Client: The target is a PilZ domain-containing protein from Rhodocyclales, with this sequence: MEHRLYRRRSIAISFRVYDDETGQFIGRIGDISKGGLLVYGPSRLPVDRLYRLRIDLPDDHGNPRSVKLIAKSMWSGRDTNPELFSTGFRLFELEKPDNSAALQALLSRFTVAFDEDDDH

The starting nanobody is: EVQLVESGGGVVQPGGSLRLSCAASGFISSIGQMYWYRQAAGIERELIASILGVDIIHYVDSVKGRFTISRDNSENTMYLQMNSLRAEDTGLYYCAKLKLNVGRPPTYDDDSYYWGQGTLVTVSS

Consultant: All structures and outcomes here are computed predictions, with no laboratory measurement behind them.

Client: The first round puts glutamate in place of the binder's Phe27, a CDR1 residue with no stable target contact. Is that an upgrade?

Consultant: No, the prediction is more of a sidegrade. Glutamate makes no lasting contact either, which may explain why adding a charge matters so little. The starting nanobody remains the best design so far.

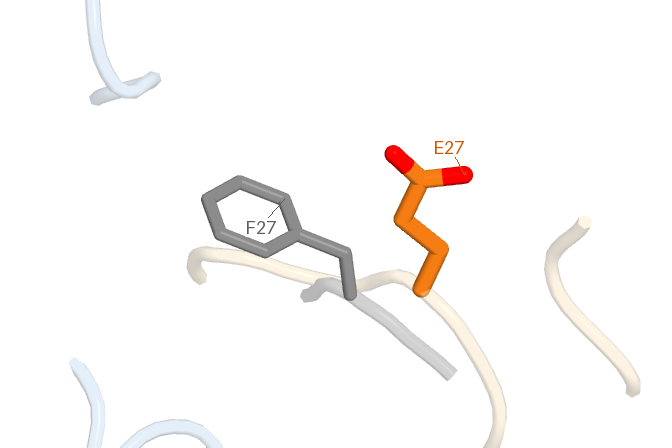
Glutamate (orange) in place of Phe27 (gray), with no target residue, otherwise drawn in blue, close enough to appear. Dashes in these pictures mark polar contacts in a single prediction; the text counts only contacts that most of the models share.

Client: In CDR1, Ser30 hydrogen-bonds to the backbone of target Phe110 and rests against target Val112. Which binds more tightly, a variant with methionine in place of Ser30 or the best design so far?

Consultant: Neither; they look equivalent in the prediction. Methionine keeps neither contact and the binder shifts, suggesting that serine's hydrogen bond is dispensable.

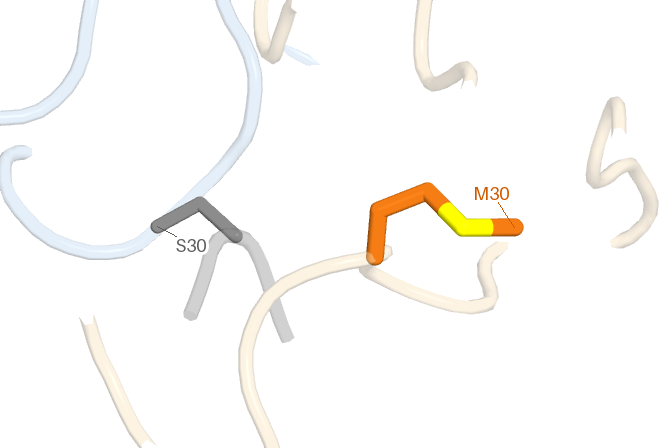
Methionine in place of Ser30, with no target residue near enough to draw.

Client: Consider alanine in place of Arg104 in CDR3, whose backbone hydrogen-bonds to target Trp75. Does it raise, lower or preserve binding?

Consultant: It is predicted to preserve it. Alanine makes the same backbone bond, so the long, charged side chain seems unnecessary.

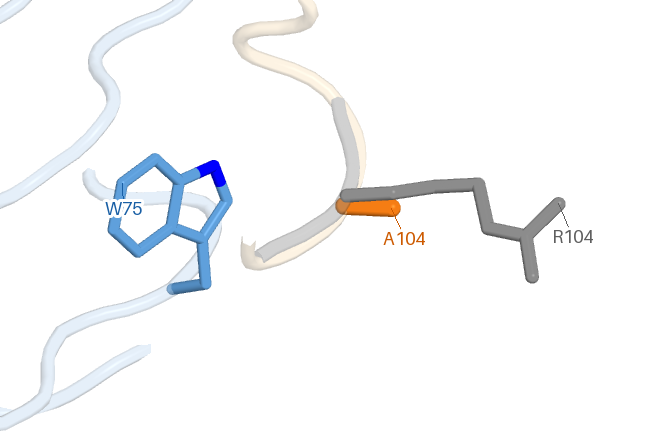
Alanine in place of Arg104, beside target Trp75.

Client: Ile28 in CDR1 only grazes target Val112. With valine in place of Ile28, is the binder stronger or weaker than the best design so far?

Consultant: Neither, about on par as modelled. Valine brushes target Ala113 instead, apparently trading one marginal contact for another.

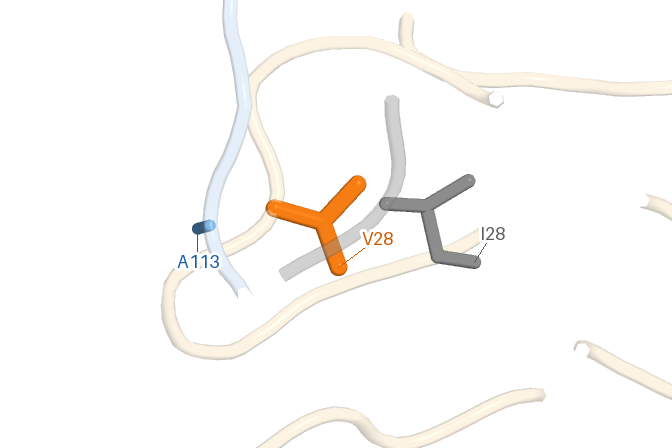
Valine in place of Ile28, beside target Ala113.

Client: Suppose we had tryptophan in place of Ile31, which lies against target Phe110 from CDR1. Would the binder be poorer?

Consultant: No, it is expected to be about as good as before. Tryptophan keeps that contact and also reaches target Phe15. The contacts don't explain why the extra aromatic packing brings no gain.

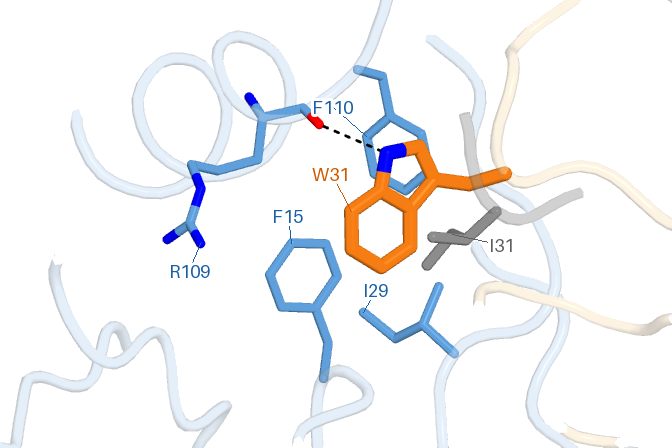
Tryptophan in place of Ile31, with target Phe15, Ile29, Arg109 and Phe110.

Client: Back to the binder's Ser30, which contacts target Phe110 and Val112. Is histidine in place of Ser30 an upgrade?

Consultant: No, a predicted sidegrade. Histidine just skims target Arg109 and Phe110. As with methionine, losing the hydrogen bond has no evident cost.

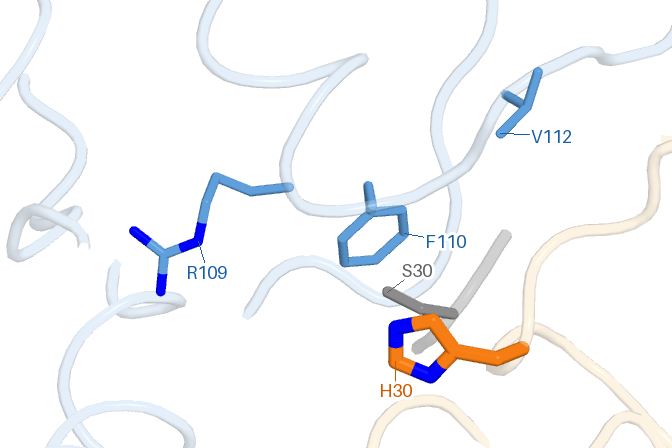
Histidine in place of Ser30, with target Arg109, Phe110 and Val112.

Client: His58 in CDR2 hydrogen-bonds to target Asn81 and sits against both it and Pro82. Compare leucine in place of His58 with the best design so far: which binds more tightly?

Consultant: Neither; their computed binding looks equivalent. The binder repositions, and leucine leans on target Asn81 and Leu84. Nonpolar contact may make up for the missing hydrogen bond.

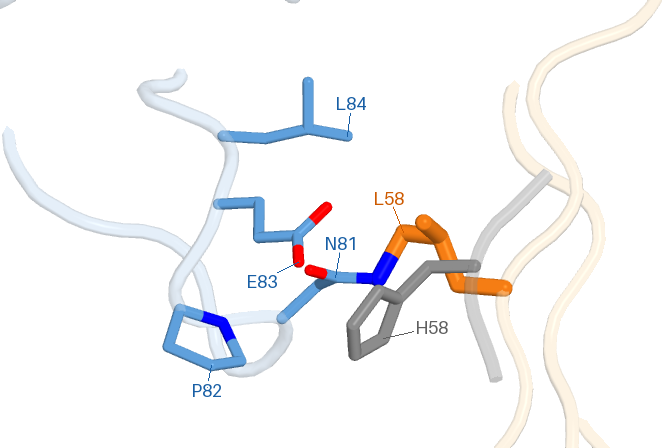
Leucine in place of His58, with target Asn81, Pro82, Glu83 and Leu84.

Client: Consider glutamate in place of Tyr113, a CDR3 residue in only faint contact with target Thr80. Does it raise, lower or preserve binding?

Consultant: It lowers predicted binding, so tyrosine stays. The variant cannot be placed reliably on the target, and so faint a contact doesn't explain the loss. Tyrosine might support the shape of CDR3, but that is conjecture.

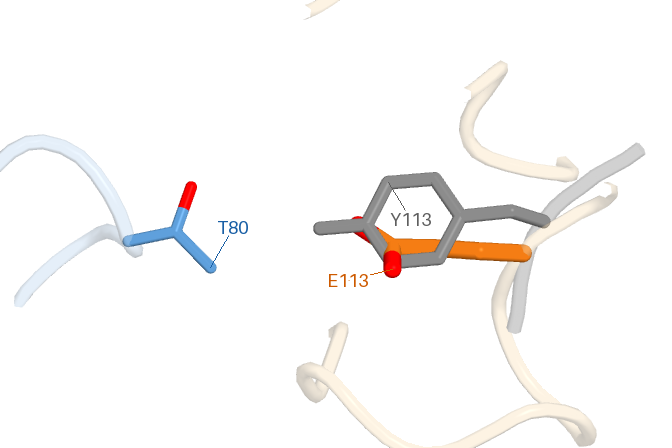
Glutamate in place of Tyr113, with target Thr80.

Client: The binder's Arg104 has that backbone bond to target Trp75. Is a variant with aspartate in place of Arg104 stronger or weaker?

Consultant: Neither, it is predicted to be about level with the best design so far. The bond survives, and another forms between the backbones of binder Phe27 and target Ala113. With arginine, alanine and aspartate faring alike, position 104 probably contributes through its main chain.

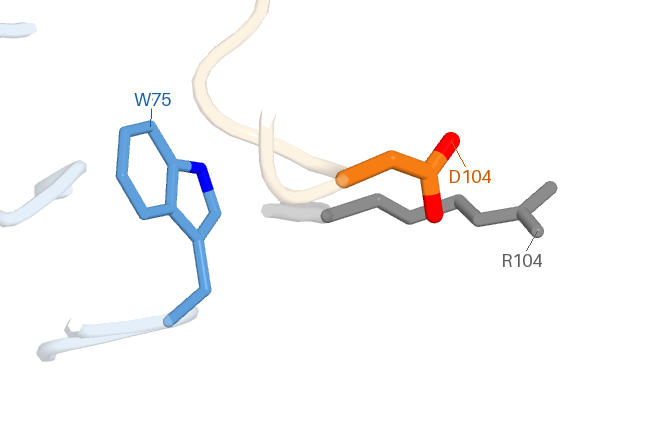
Aspartate in place of Arg104, beside target Trp75.

Client: Val54 in CDR2 rests on target Ala12 and Ile13. With isoleucine in place of Val54, would the binder become poorer?

Consultant: No, it is modelled as about equally good. The binder settles differently, with isoleucine against target Ile11 and Ala12, which looks like an even exchange of hydrophobic contacts.

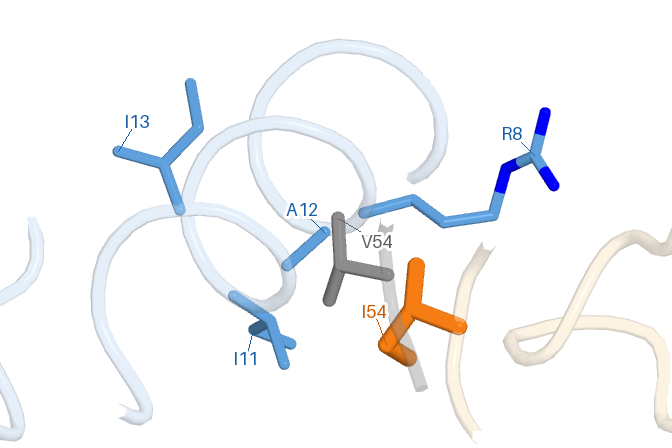
Isoleucine in place of Val54, with target Arg8, Ile11, Ala12 and Ile13.

Client: Val102 in CDR3 nestles against target Gly36, Leu37, Gly88 and Phe89, and its backbone bonds to target Trp75. Is methionine in place of Val102 an upgrade?

Consultant: No, it comes out as a computed sidegrade. Methionine keeps the bond and meets target Ile32, Gly36, Leu37 and Leu38, while binder Leu100 loses touch with target Leu38. The longer side chain seems merely to redistribute the packing.

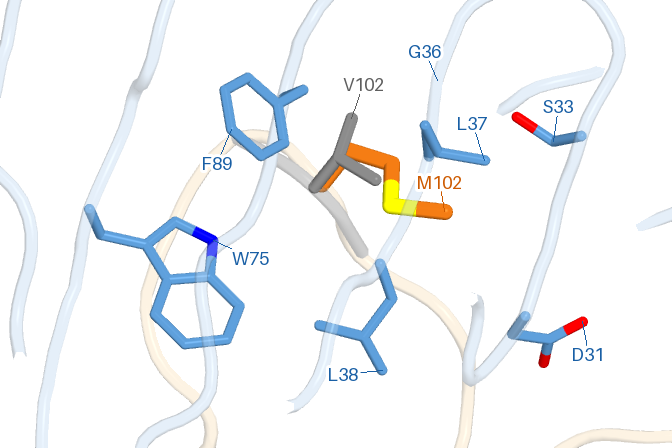
Methionine in place of Val102, with target residues including Gly36, Leu37, Leu38 and Trp75.

Client: Nearby in CDR3, Leu100 lies on target Asp31, Ile32, Ser33 and Leu38. Which binds more tightly, a variant with phenylalanine in place of Leu100 or the best design so far?

Consultant: The phenylalanine variant, by prediction. The ring keeps those partners and adds target Gly36, Leu37 and Trp75, although binder Val102 gives up target Leu37. A broad, flat side chain probably covers these strands more fully, with the target's tryptophan as an aromatic neighbor. This mutation is carried forward.

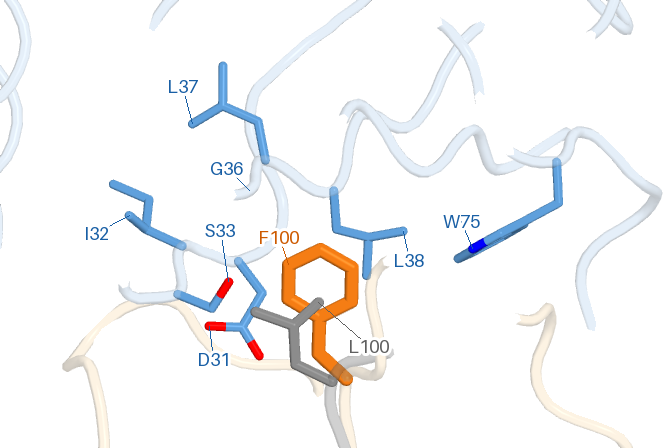
Phenylalanine in place of Leu100, with target Asp31, Ile32, Ser33, Gly36, Leu37, Leu38 and Trp75.

Client: In that design, binder Val54 touches target Ala12, Ile13 and Ser14. Does leucine in place of Val54 raise, lower or preserve binding?

Consultant: It preserves modelled binding, so valine stays. Leucine contacts target Ala12 and Phe15. Like isoleucine, it changes partners without benefit, suggesting that this patch accepts several aliphatic shapes.

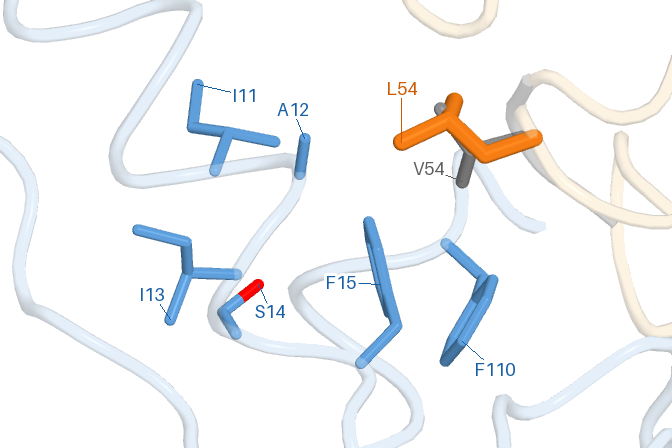
Leucine in place of Val54, with target Ile11 through Phe15 and Phe110.

Client: Asp55 in CDR2 forms a salt bridge with target Arg28. Does glutamate in place of Asp55 give a stronger or weaker binder than the best design so far?

Consultant: A stronger one, as predicted. The salt bridge persists. Elsewhere, binder Phe27 gains contact with target Val112, framework Leu47 meets target Thr80, and binder Tyr108 hydrogen-bonds to the backbone of target Arg78. Glutamate's extra methylene may let the charges pair while the rest of the binder seats more comfortably. It is kept alongside Phe100.

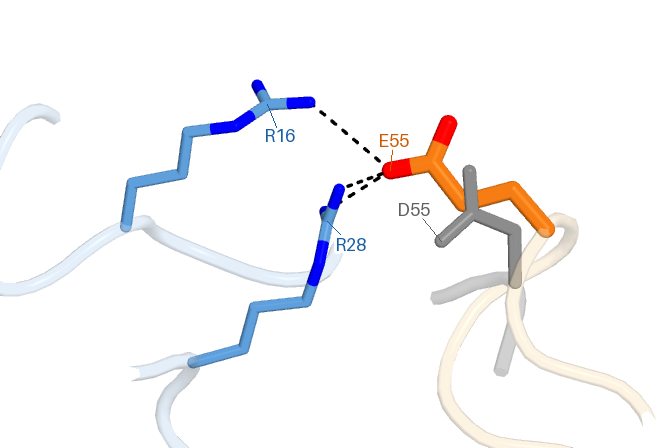
Glutamate in place of Asp55, with target Arg16 and Arg28.

Client: Gln33 in CDR1 now rests on target Tyr40 and hydrogen-bonds to target Asp79. Suppose we had aspartate in place of Gln33. Would the binder be poorer?

Consultant: Yes, it is expected to be poorer, and the mutation is dropped. Aspartate touches and hydrogen-bonds to target Tyr40, but the bond to target Asp79 is gone. The binder shifts: its Ile31 gains target Gly30, while its Phe27, Tyr35 and Leu47 lose their contacts with target Val112, Asp79 and Thr80, respectively. Repulsion between the two aspartates is a plausible cause.

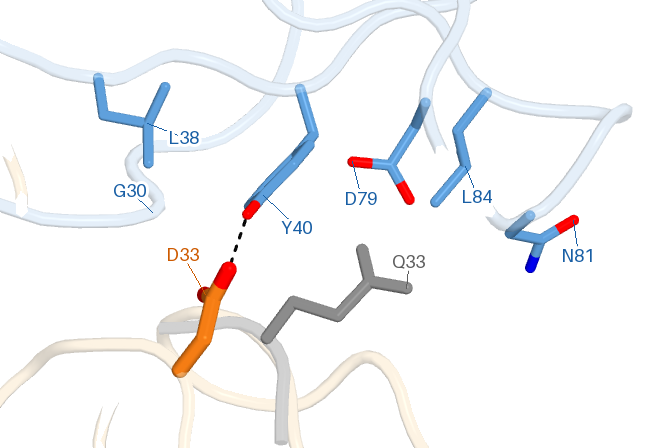
Aspartate in place of Gln33, with target residues including Gly30, Tyr40 and Asp79.

Client: So binder Gln33 still contacts target Tyr40 and Asp79. Is arginine in place of Gln33 an upgrade?

Consultant: Yes, a predicted upgrade. Arginine stays against target Tyr40 and forms a salt bridge with target Asp79. That apparently outweighs binder Phe27 leaving target Val112, and binder Tyr108 losing its bond to target Arg78 and its packing against Asp79. Charge complementarity would explain the order here: negative worst, neutral intermediate, positive best. Arg33 joins Glu55 and Phe100.

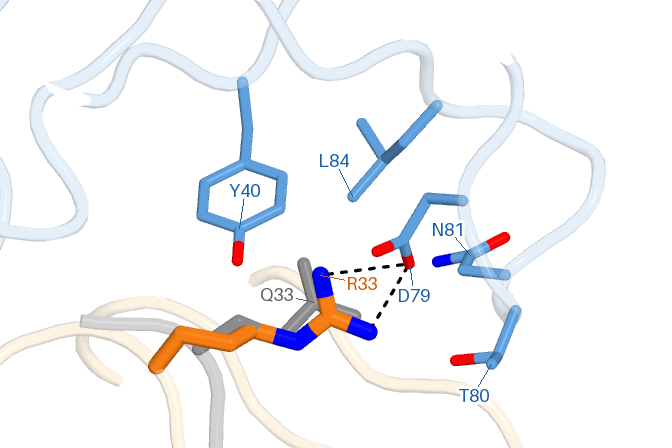
Arginine in place of Gln33, with target Tyr40, Asp79, Thr80, Asn81 and Leu84.

Client: Ser29 in CDR1 has no consistent target contact. Compare asparagine in place of Ser29 with the best design so far: which binds more tightly?

Consultant: Neither; the predictions look equivalent, so serine stays. Asparagine reaches target Phe110, but contacts around that helical residue again seem to count for little.

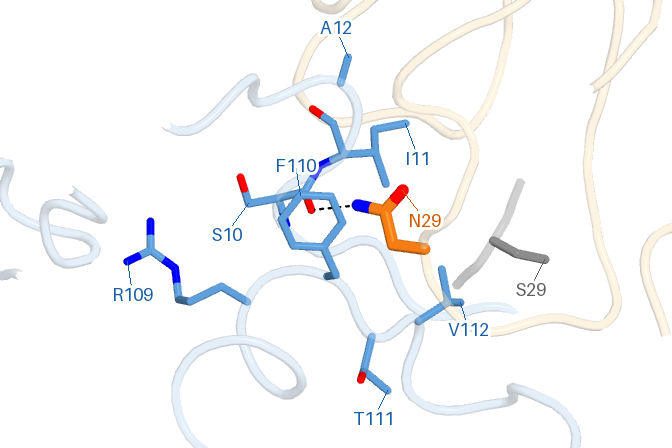
Asparagine in place of Ser29, with target residues including Ile11, Arg109 and Phe110.

Client: Which design ranks best overall?

Consultant: The one with arginine in place of Gln33, glutamate in place of Asp55 and phenylalanine in place of Leu100. Its predicted binding is far better than that of the start, and its interface is modelled with confidence.

Its sequence is: EVQLVESGGGVVQPGGSLRLSCAASGFISSIGRMYWYRQAAGIERELIASILGVEIIHYVDSVKGRFTISRDNSENTMYLQMNSLRAEDTGLYYCAKLKFNVGRPPTYDDDSYYWGQGTLVTVSS

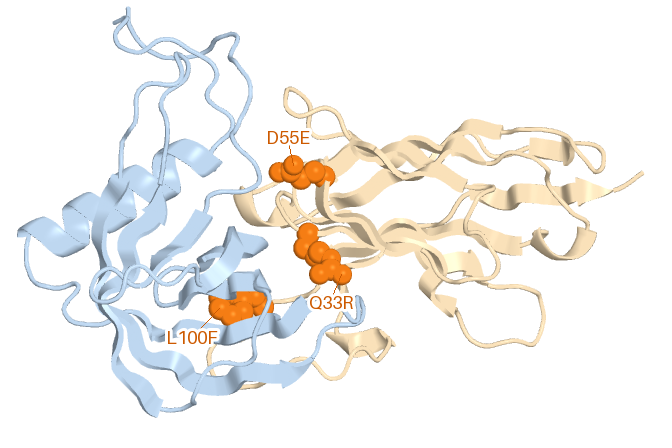
The whole final complex, with the target pale blue, the binder pale orange and the side chains that differ from the start as orange spheres.

Client: What does this target want from a binder?

Consultant: The predictions favor an aromatic ring at binder position 100, spread across target Asp31, Ser33, Gly36 through Leu38, and Trp75. They also favor two charge pairs: arginine at binder position 33 facing target Asp79, and the longer acid, glutamate, at 55 facing target Arg28.

Around these, CDR3 holds target Trp75 through backbone bonds from Asn101, Val102 and Arg104 and packing from Pro105 and Pro106. Binder Leu52 and Ile56 lie against target Arg28, while binder Leu47, His58 and Tyr108 engage the target loop from Asp79 to Pro82. Most of these supporting residues are never varied, so their importance is inferred from the modelled structure.

The substitutions at binder positions 27 through 31, 54, 58, 102 and 104 leave predicted binding about the same, even when they add contacts. What the predictions disfavor is aspartate at binder position 33, near the target's own Asp79, and glutamate in place of the binder's Tyr113, however peripheral that tyrosine looks.